Side-chain changes in an antibody Fv against a bacterial DUF523 domain-containing protein

The starting design is an antibody Fv that sits across helix ends, loops and a strand of its target, a bacterial DUF523 domain-containing protein. Nothing here is measured: all structures and effects on binding are predicted.

Target: MSQRSRRVAVLAHCHLNVNTKVLGLAEYAGVRREVVLPLLEAGVGIVQLPCPEATYLGMRRWGMTREQYDVSAYRRHCERILEPTIDTLVALADDTCVIEVVLGVDGSPNCGVTRTCFGYAGGEIEALFAAGDSPRATDAPTAGVFMEVLRTLLADAGLDVVFRGVDEGVADA

Starting design: VH: QVQLVQSGAEVKKPGASVKVSCKASGYDFTWYYIHWVRQAPGQGLEWMGYIVPDNGETKYNEKFKGKATMTSDTSASTAYMELSSLRSDDTAVYYCARNGKGINSFGYWGQGTTVTVSS VL: DIVMTQSPSTLSASVGDRVTITCKASQSVRKRLAWYQQKPGKAPKLLISDASSLQSGVPSRFSGSGSGTEFTLTISSLQPDDFATYFCQQSRQATRTFGQGTKLEIK

Computed backbone of the complex, before any changes:
């Protein structure tokens, strides 16, 4: 008698471990309870995504925007760190498991699904404030770089997985 | 109940374009991809591509890149496919389809839109 | 692209017969195979997903088997409503491909 649910959710890294967020941006202690507890109660298995930012830039990185990550070398990094995850998801799907959703973090330049932070055009930091306005990341109605790579890899494997964003508490949402 | 209702038959001359609609109802339109499949007269089925209604992302079968353009309007729960520079061999029935719950197979189909291209 | 080849192309059978349709893939599709039924002038109807999972509302006389490169659709006791064209389809790759179809005709 098998007790396995055959139900799987894929979660952005910080839903299960906020400690990889840019220093000063964590809004909970470790695990995002309102995302994870319903899955546990429903018997849904969780696959945690690797953190693309921490594995590329480490913990002492700046809060950055989508444009800053959208370069070929970084996209190759995302593909590389996702290989074990894609292999796992394909194996699960081949065993009739349902991959019900990928849960991203809306507002994130990497893990956003319907919104990402946008707007830094580069240049020296001092010059950004000399123009009289704080250069402010704005939301754009697009997926983050990491989520785009993930969706492409899943599509290439024939997996039409629904993506949903969970807000990270953007004040002007 | 899930329904996909497509626009009516079209007769076009070579060189024209056509835009086929697929109105979805009975489910959350942003939760599922919309796929397009064509069937030429007396022929089998060909997958053309999909659109992700939530963010407008598309993937095309290489055969139809440059021929087909897929869009969607989430406020109207409607997907569209435009065919450009029509030729007689674009004559076919065009279906929209949605995957079934928890599967990657097409559980729901529109009724089909016949596009006839003749001089 | 993965080529899907069905056999036979046309099959004549009588009500009550046991009918088997075969689908071969040019490379392994594991269990990522579906079967569809299509009647003239109608959209395809999904019968079986994941090689063997019968869809809700599909009569139990339909069954599917196989994995890898060879798959079969079986109708255990043919009914008048079953005369149609049947297609297999793989979803192992992003580009889905269908078999050429098997037309099931009344004898």
């Amino acid at each position: 008698m098998s007790q396995r649910s055959r139900r799987v959710a894929v979660l952005a890294h910080c839903h299960l471990n906020v400690n990889t967020k840019v220093l000063g941006l964590a809004e909970y202690a470790g695990v995002r309870r309102e995302v994870v507890l319903p899955l546990l109660e429903a018997g849904v298995g969780i696959v945690q995504l690797p953190c693309p930012e921490a594995t590329y830039l480490g913990m002492r990185r700046w809060g950055m925007t989508r444009e800053q990550y959208d370069v070929s070398a970084y996209r190759r990094h995302c593909e590389r760190i996702l290989e074990p995850t894609i292999d796992t998801l394909v194996a699960l799907a081949d065993d009739t498991c349902v991959i019900e959703v990928v849960l991203g973090v809306d507002g994130s330049p990497n893990c956003g699904v319907t919104r990402t932070c946008f707007g830094y055009a580069g240049g020296e930091i001092e010059a950004l404030f000399a123009a009289g306005d704080s250069p402010r990341a704005t939301d754009a109605p697009t997926a983050g770089v990491f989520m785009e790579v993930l969706r492409t890899l899943l599509a290439d494997a024939g997996l039409d997985v629904v993506f949903r964003g969970v807000d990270e508490g953007v004040a002007d949402a | 109940q899930v329904q996909l209702v497509q626009s009516g038959a079209e007769v076009k001359k070579p060189g024209a374009s056509v835009k086929v609609s697929c109105k979805a109802s009975g489910y959350d339109f942003t939760w599922y991809y919309i796929h397009w499949v064509r069937q030429a007269p007396g022929q089998g089925l060909e997958w053309m591509g999909y659109i992700v209604p939530d963010n407008g992302e598309t993937k095309y079968n290489e055969k139809f890149k440059g021929k087909a353009t897929m869009t969607s309007d989430t406020s109207a729960s409607t997907a569209y496919m435009e065919l450009s520079s029509l030729r007689s061999d674009d004559t076919a029935v065009y279906y929209c389809a949605r995957n079934g719950k928890g599967i990657n197979s097409f559980g729901y189909w529109g009724q089909g839109t016949t596009v006839t291209v003749s001089s | 692209d993965i080529v899907m080849t069905q056999s036979p192309s046309t099959l004549s059978a009588s009500v009550g017969d046991r009918v088997t349709i075969t689908c071969k893939a040019s490379q392994s599709v594991r269990k990522r195979l579906a079967w569809y039924q299509q009647k003239p002038g109608k959209a395809p109807k999904l019968l079986i997903s994941d090689a063997s999972s019968l869809q809700s509302g599909v009569p139990s006389r339909f069954s599917g088997s196989g994995s890898g490169t060879e798959f079969t659709l079986t109708i255990s006791s043919l009914q008048p409503d079953d005369f149609a064209t049947y297609f297999c389809q793989q979803s192992r790759q992003a580009t889905r491909t269908f078999g050429q179809g098997t037309k099931l005709e009344i004898k």

Numbering is sequential along each chain, and binder residues are marked heavy or light. Light Arg30 and Arg32 pair with target Asp94, while light Arg96 and heavy His35 meet target Asp160. Heavy Asp28, Glu57 and Lys59 form salt bridges with target Arg164, Arg151 and Asp156, respectively, and heavy Trp31 and Tyr33 lie along the target stretch from Asp160 to Arg164. Each variant is built on and compared with the current lead, initially this design.

Following light Arg32 to Leu, the binder is predicted to hold the target far less tightly. The arginine pairs with target Asp94, hydrogen-bonds to the backbone of Ala157 and rests against Leu159. Leucine offers neither charge nor a hydrogen bond donor, which probably explains the loss, though the variant cannot be placed reliably on the target.

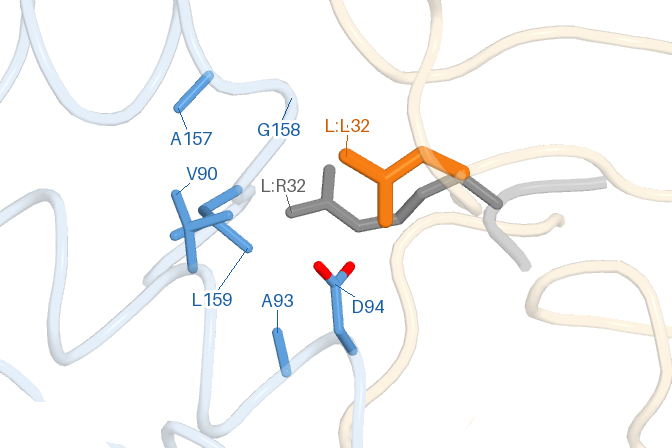
Light Arg32 to Leu near target Asp94, Ala157 and Leu159, with the old side chain gray, the new one orange and target residues blue. Dashes in these pictures mark polar contacts in a single prediction; the discussion ignores those that don't recur across predictions.

Calculations indicate that heavy Lys101 to Arg together with light Ala94 to Ser disfavors complex formation. Heavy Lys101 has no lasting contact with the target, while light Ala94 lies against target Asp156. The variant's position is uncertain, so neither change can be singled out, and the starting design remains the current lead.

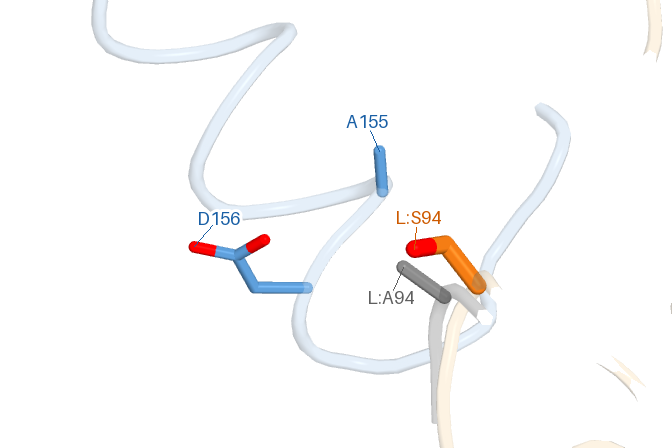
Light Ala94 to Ser beside target Ala155 and Asp156.

The heavy Tyr33 to Phe variant seems, as modelled, to bind more strongly than the current lead, and replaces it. Removing the hydroxyl gives up a hydrogen bond to the backbone of target Val161, but the ring now rests on Val161 as well as Asp160. Heavy Asp54 also gains a salt bridge with target Arg164. A closely seated ring may be worth more here than a hydroxyl that must shed water to bond.

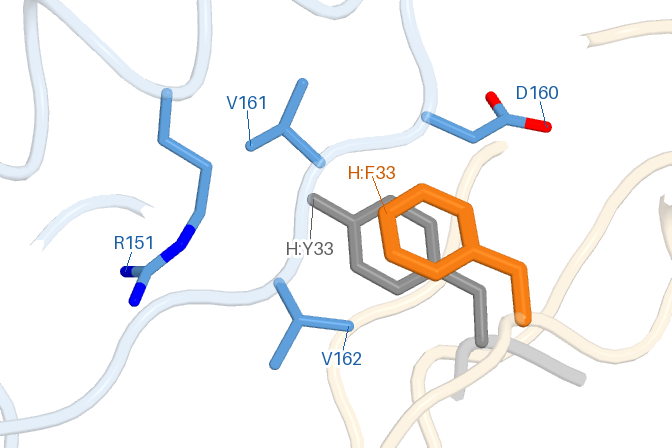
Heavy Tyr33 to Phe among target Arg151, Asp160, Val161 and Val162.

For the light Gln93 to Ser variant, predicted affinity improves, and the change is kept. Glutamine only grazes target Asp156 and Gly158, and serine only Gly158. Elsewhere, heavy Phe33 reaches target Val162, heavy Ile103 meets target Val98 and heavy Asn104 bonds to the backbone of target Asp160, while heavy Asn99 loses its hydrogen bond to that aspartate. The smaller side chain may help indirectly, by letting the other loops settle.

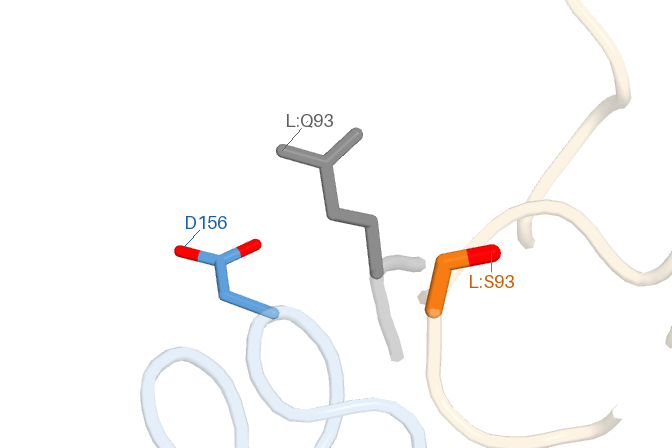
Light Gln93 to Ser near target Asp156.

The predicted outcome of heavy Thr30 to Ala is a large loss of binding. Threonine hydrogen-bonds to target Arg164 through both side chain and backbone, whereas alanine merely brushes Arg164 and Val162. Across the site, light Arg92 loses its salt bridge with target Asp94, suggesting that this small polar anchor helps position the whole Fv.

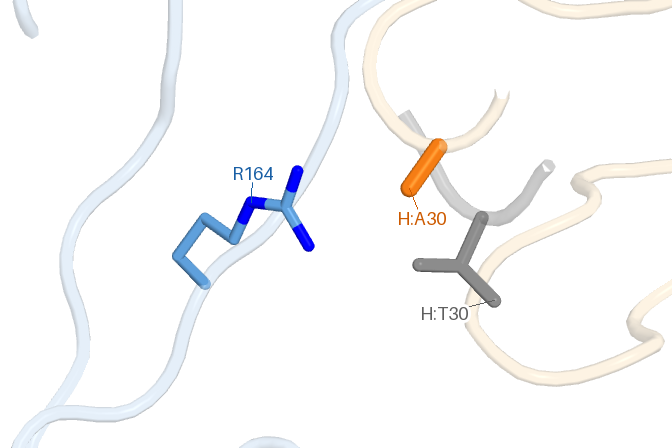
Heavy Thr30 to Ala beside target Arg164.

Following heavy Phe33 to Tyr and light Arg30 to Ser, the binder is expected to bind far less tightly. Tyrosine hydrogen-bonds to target Arg151 and the Val161 backbone but leaves Val162. Serine replaces the salt bridge to target Asp94 with a hydrogen bond. New hydrogen bonds evidently need not mean a better design, though this pair alone cannot show which change is costly.

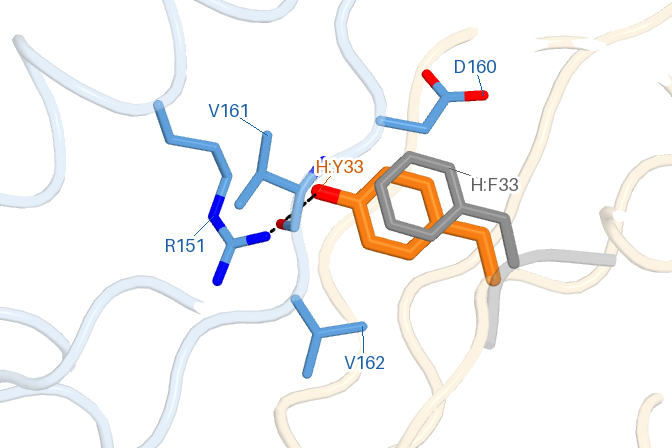
Heavy Phe33 to Tyr with target Arg151, Asp160, Val161 and Val162.

Calculations indicate that heavy Asn99 to Arg with light Ser91 to Tyr strongly favors complex formation, and both enter the current lead. Heavy position 99 trades a glancing contact with target Asp160 for equally faint ones with Val98 and Glu100, and light position 91 skims target Gly158 before and after. Heavy Asn104 shifts its hydrogen bonding from the backbone of target Gly158 and Asp160 to that of Cys97. Extra positive charge may suit this acidic surface, but the contacts do not explain so large a gain, and neither change can be credited alone.

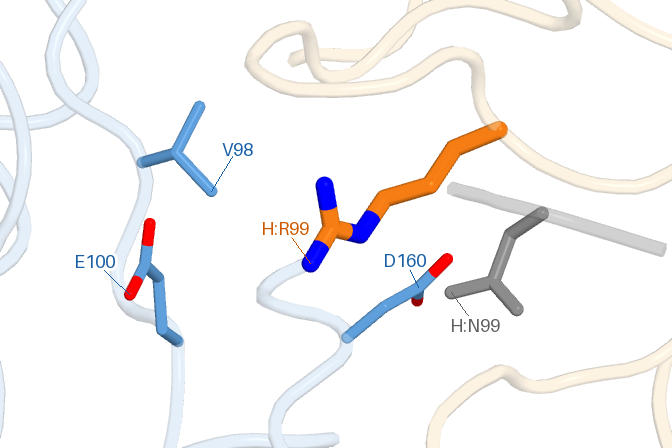
Heavy Asn99 to Arg near target Val98, Glu100 and Asp160.

The heavy Phe33 to His variant appears in the predictions to bind far less strongly than the current lead. Histidine hydrogen-bonds to target Asp160 but gives up Val161 and Val162, and heavy Thr30 lets go of target Arg164. A smaller, more polar ring is probably a poor match for the valines.

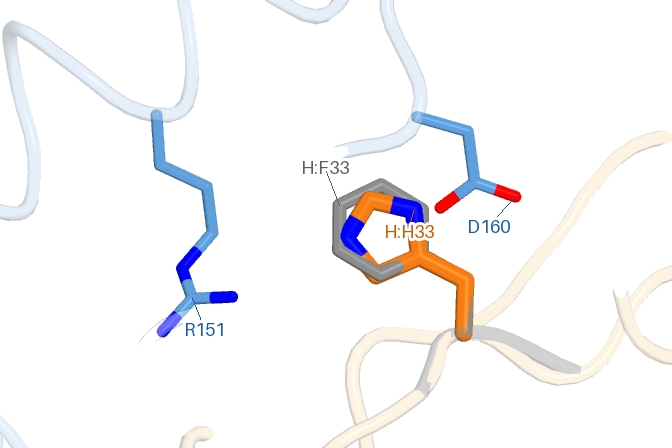
Heavy Phe33 to His near target Arg151 and Asp160, with the old binder laid onto the new pose.

For the variant combining heavy Phe33 to Tyr and heavy Ile103 to Thr, computed affinity declines sharply. Tyrosine again exchanges contact with target Val162 for a bond to the Val161 backbone, while either residue at heavy 103 only brushes target Val98. Target Arg164 gains heavy Asp28 as a partner but loses heavy Asp54 and the backbone of heavy Thr30. The tyrosine is a plausible cause, although the threonine may contribute.

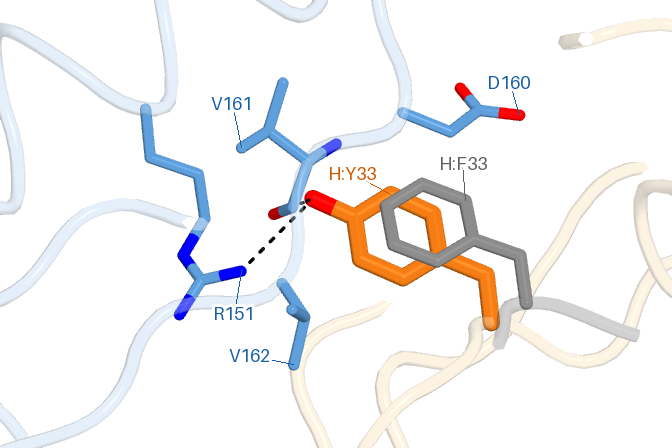
Heavy Phe33 to Tyr beside target Asp160, Val161 and Val162.

The modelled outcome of light Arg96 to Ser is a large loss of binding. Arginine forms a salt bridge with target Asp160 and a hydrogen bond to the Gly158 backbone, while serine makes no persistent contact. Heavy His35 also loses target Asp160, and heavy Phe33 loses target Val162. New contacts with that aspartate from heavy Tyr50 and Arg99 apparently cannot replace a long, charged partner.

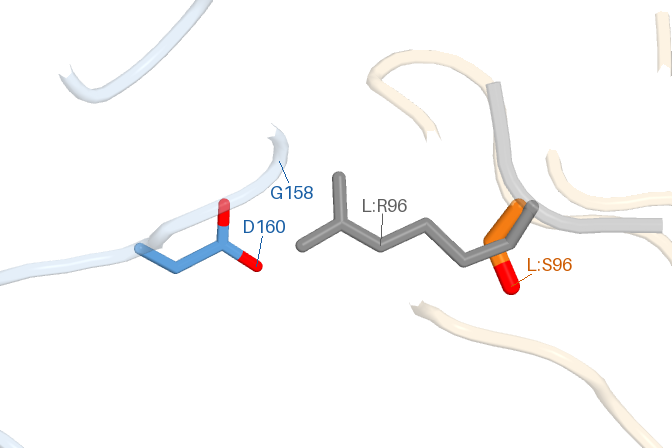
Light Arg96 to Ser near target Gly158 and Asp160.

Following heavy Phe33 to Tyr and heavy Gly102 to His, the binder is predicted to bind far less tightly. Histidine gains a hydrogen bond to target Glu100, where glycine only skimmed Val98. However, the tyrosine retains only target Asp160, and heavy Lys59 parts from target Asp156. Lost packing against the valines may outweigh the new bond, or replacing glycine may strain its loop.

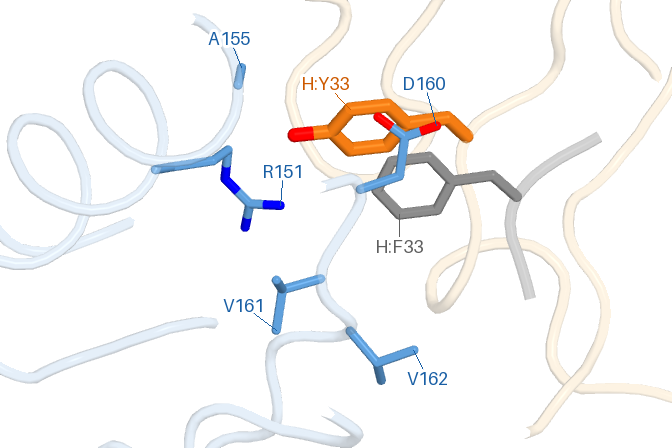
Heavy Phe33 to Tyr among target Arg151, Ala155, Asp160, Val161 and Val162.

Calculations indicate that heavy Phe33 to Tyr with light Ala94 to Ser disfavors complex formation. Serine lies against target Asp156 just as alanine does, while tyrosine bonds to the backbone of target Val161 and loses Val162. That fits a preference for phenylalanine, without clearing the serine.

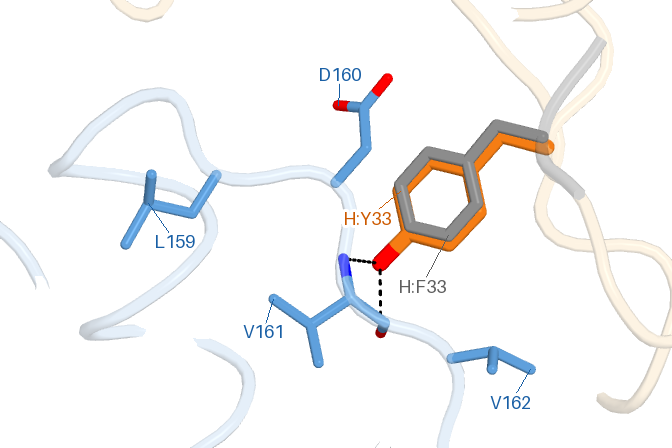
Heavy Phe33 to Tyr alongside target Leu159, Asp160, Val161 and Val162.

The heavy Trp31 to Val variant seems, as modelled, to bind far less strongly than the current lead. Tryptophan spans target Val101, Val162 and Arg164, whereas valine reaches only Val162. Heavy Thr30 also loses its bonds to target Arg164, and heavy Phe33 slips off target Val161. The broad ring probably supplies coverage that a small hydrophobic side chain cannot.

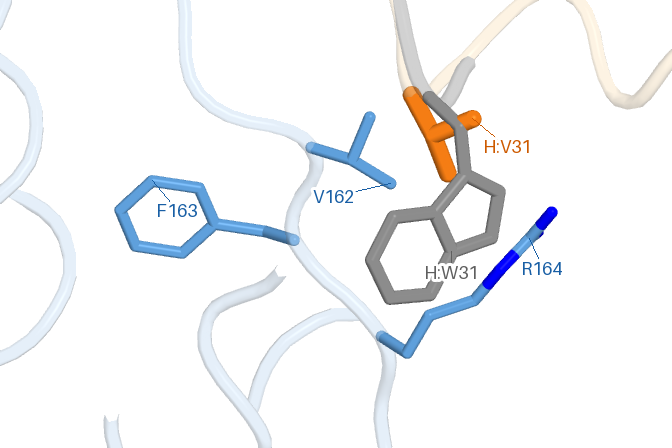
Heavy Trp31 to Val near target Val162, Phe163 and Arg164, with the old binder laid onto the new pose.

For the light Arg30 to Ser variant, predicted affinity holds about steady, and the current lead keeps its arginine. Serine stays against target Asp94, with a hydrogen bond in place of the salt bridge. Light Arg32 and Arg92 may already satisfy that charge. This points to heavy Tyr33 as the likelier liability when the two were paired, although that was on an earlier lead.

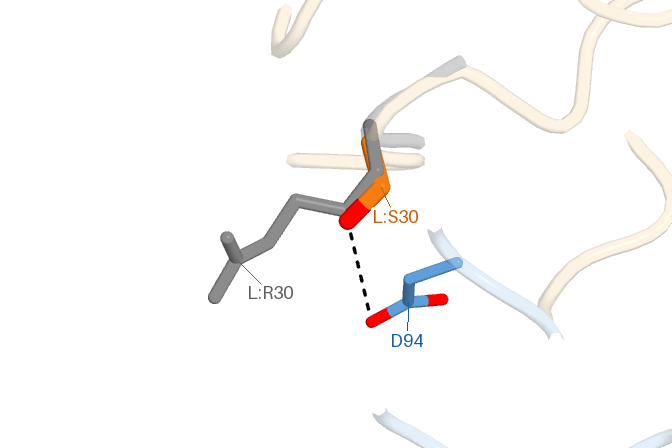
Light Arg30 to Ser beside target Asp94.

The expected outcome of light Arg92 to Lys is a loss of binding. Arginine lies against target Asp94 in a salt bridge, but lysine only grazes Asp156, Ala157 and Gly158. Salt bridges from heavy Lys59 to target Asp156 and from light Lys31 to target Asp95 also disappear. Since the charge is unchanged, arginine's reach and flat guanidinium group are probably what matter.

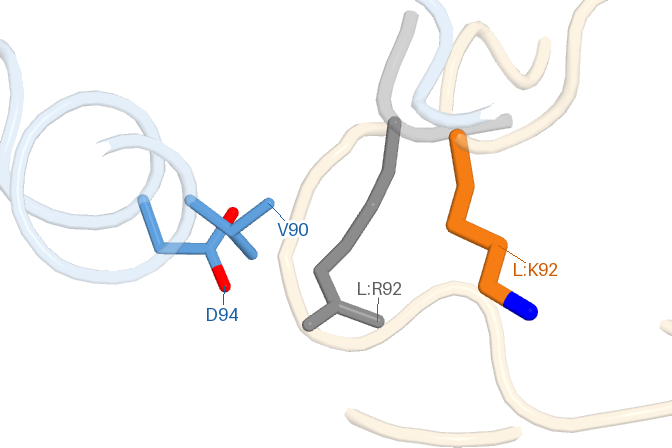
Light Arg92 to Lys near target Val90 and Asp94.

The best design overall carries heavy Tyr33 to Phe, heavy Asn99 to Arg, light Ser91 to Tyr and light Gln93 to Ser. It is predicted to bind far better than the start, with a confidently modelled interface.

Final design: VH: QVQLVQSGAEVKKPGASVKVSCKASGYDFTWYFIHWVRQAPGQGLEWMGYIVPDNGETKYNEKFKGKATMTSDTSASTAYMELSSLRSDDTAVYYCARRGKGINSFGYWGQGTTVTVSS VL: DIVMTQSPSTLSASVGDRVTITCKASQSVRKRLAWYQQKPGKAPKLLISDASSLQSGVPSRFSGSGSGTEFTLTISSLQPDDFATYFCQQYRSATRTFGQGTKLEIK

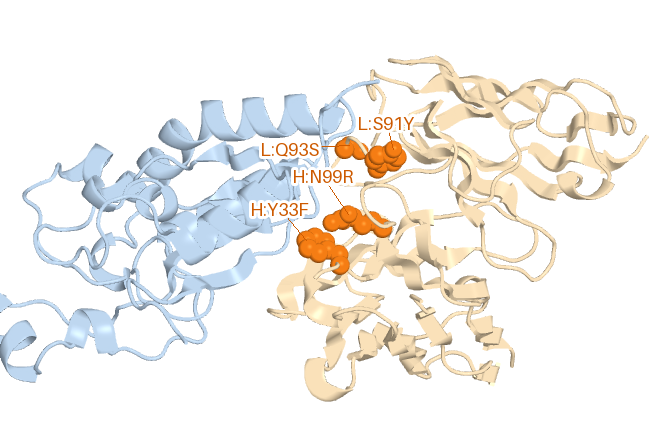
The whole final complex, with the target pale blue, the binder pale orange and side chains that differ from the start as orange spheres.

Against this target, the predictions favor arginines facing the acidic residues: light Arg32 and Arg92 at target Asp94, and light Arg96 at target Asp160. Around target Val161, Val162 and Arg164, they favor a broad aromatic at heavy 31, a nonpolar phenylalanine at heavy 33 and a hydrogen-bonding threonine at heavy 30. They also favor a small serine at light 93 and the pairing of heavy Arg99 with light Tyr91, for less evident reasons, and they tolerate serine at light 30.

The predictions argue against polar rings at heavy 33, shrinking heavy Trp31, removing the hydroxyl of heavy Thr30, and putting uncharged residues at light 32 or 96. At light 92, even lysine falls short, so shape appears to count alongside charge.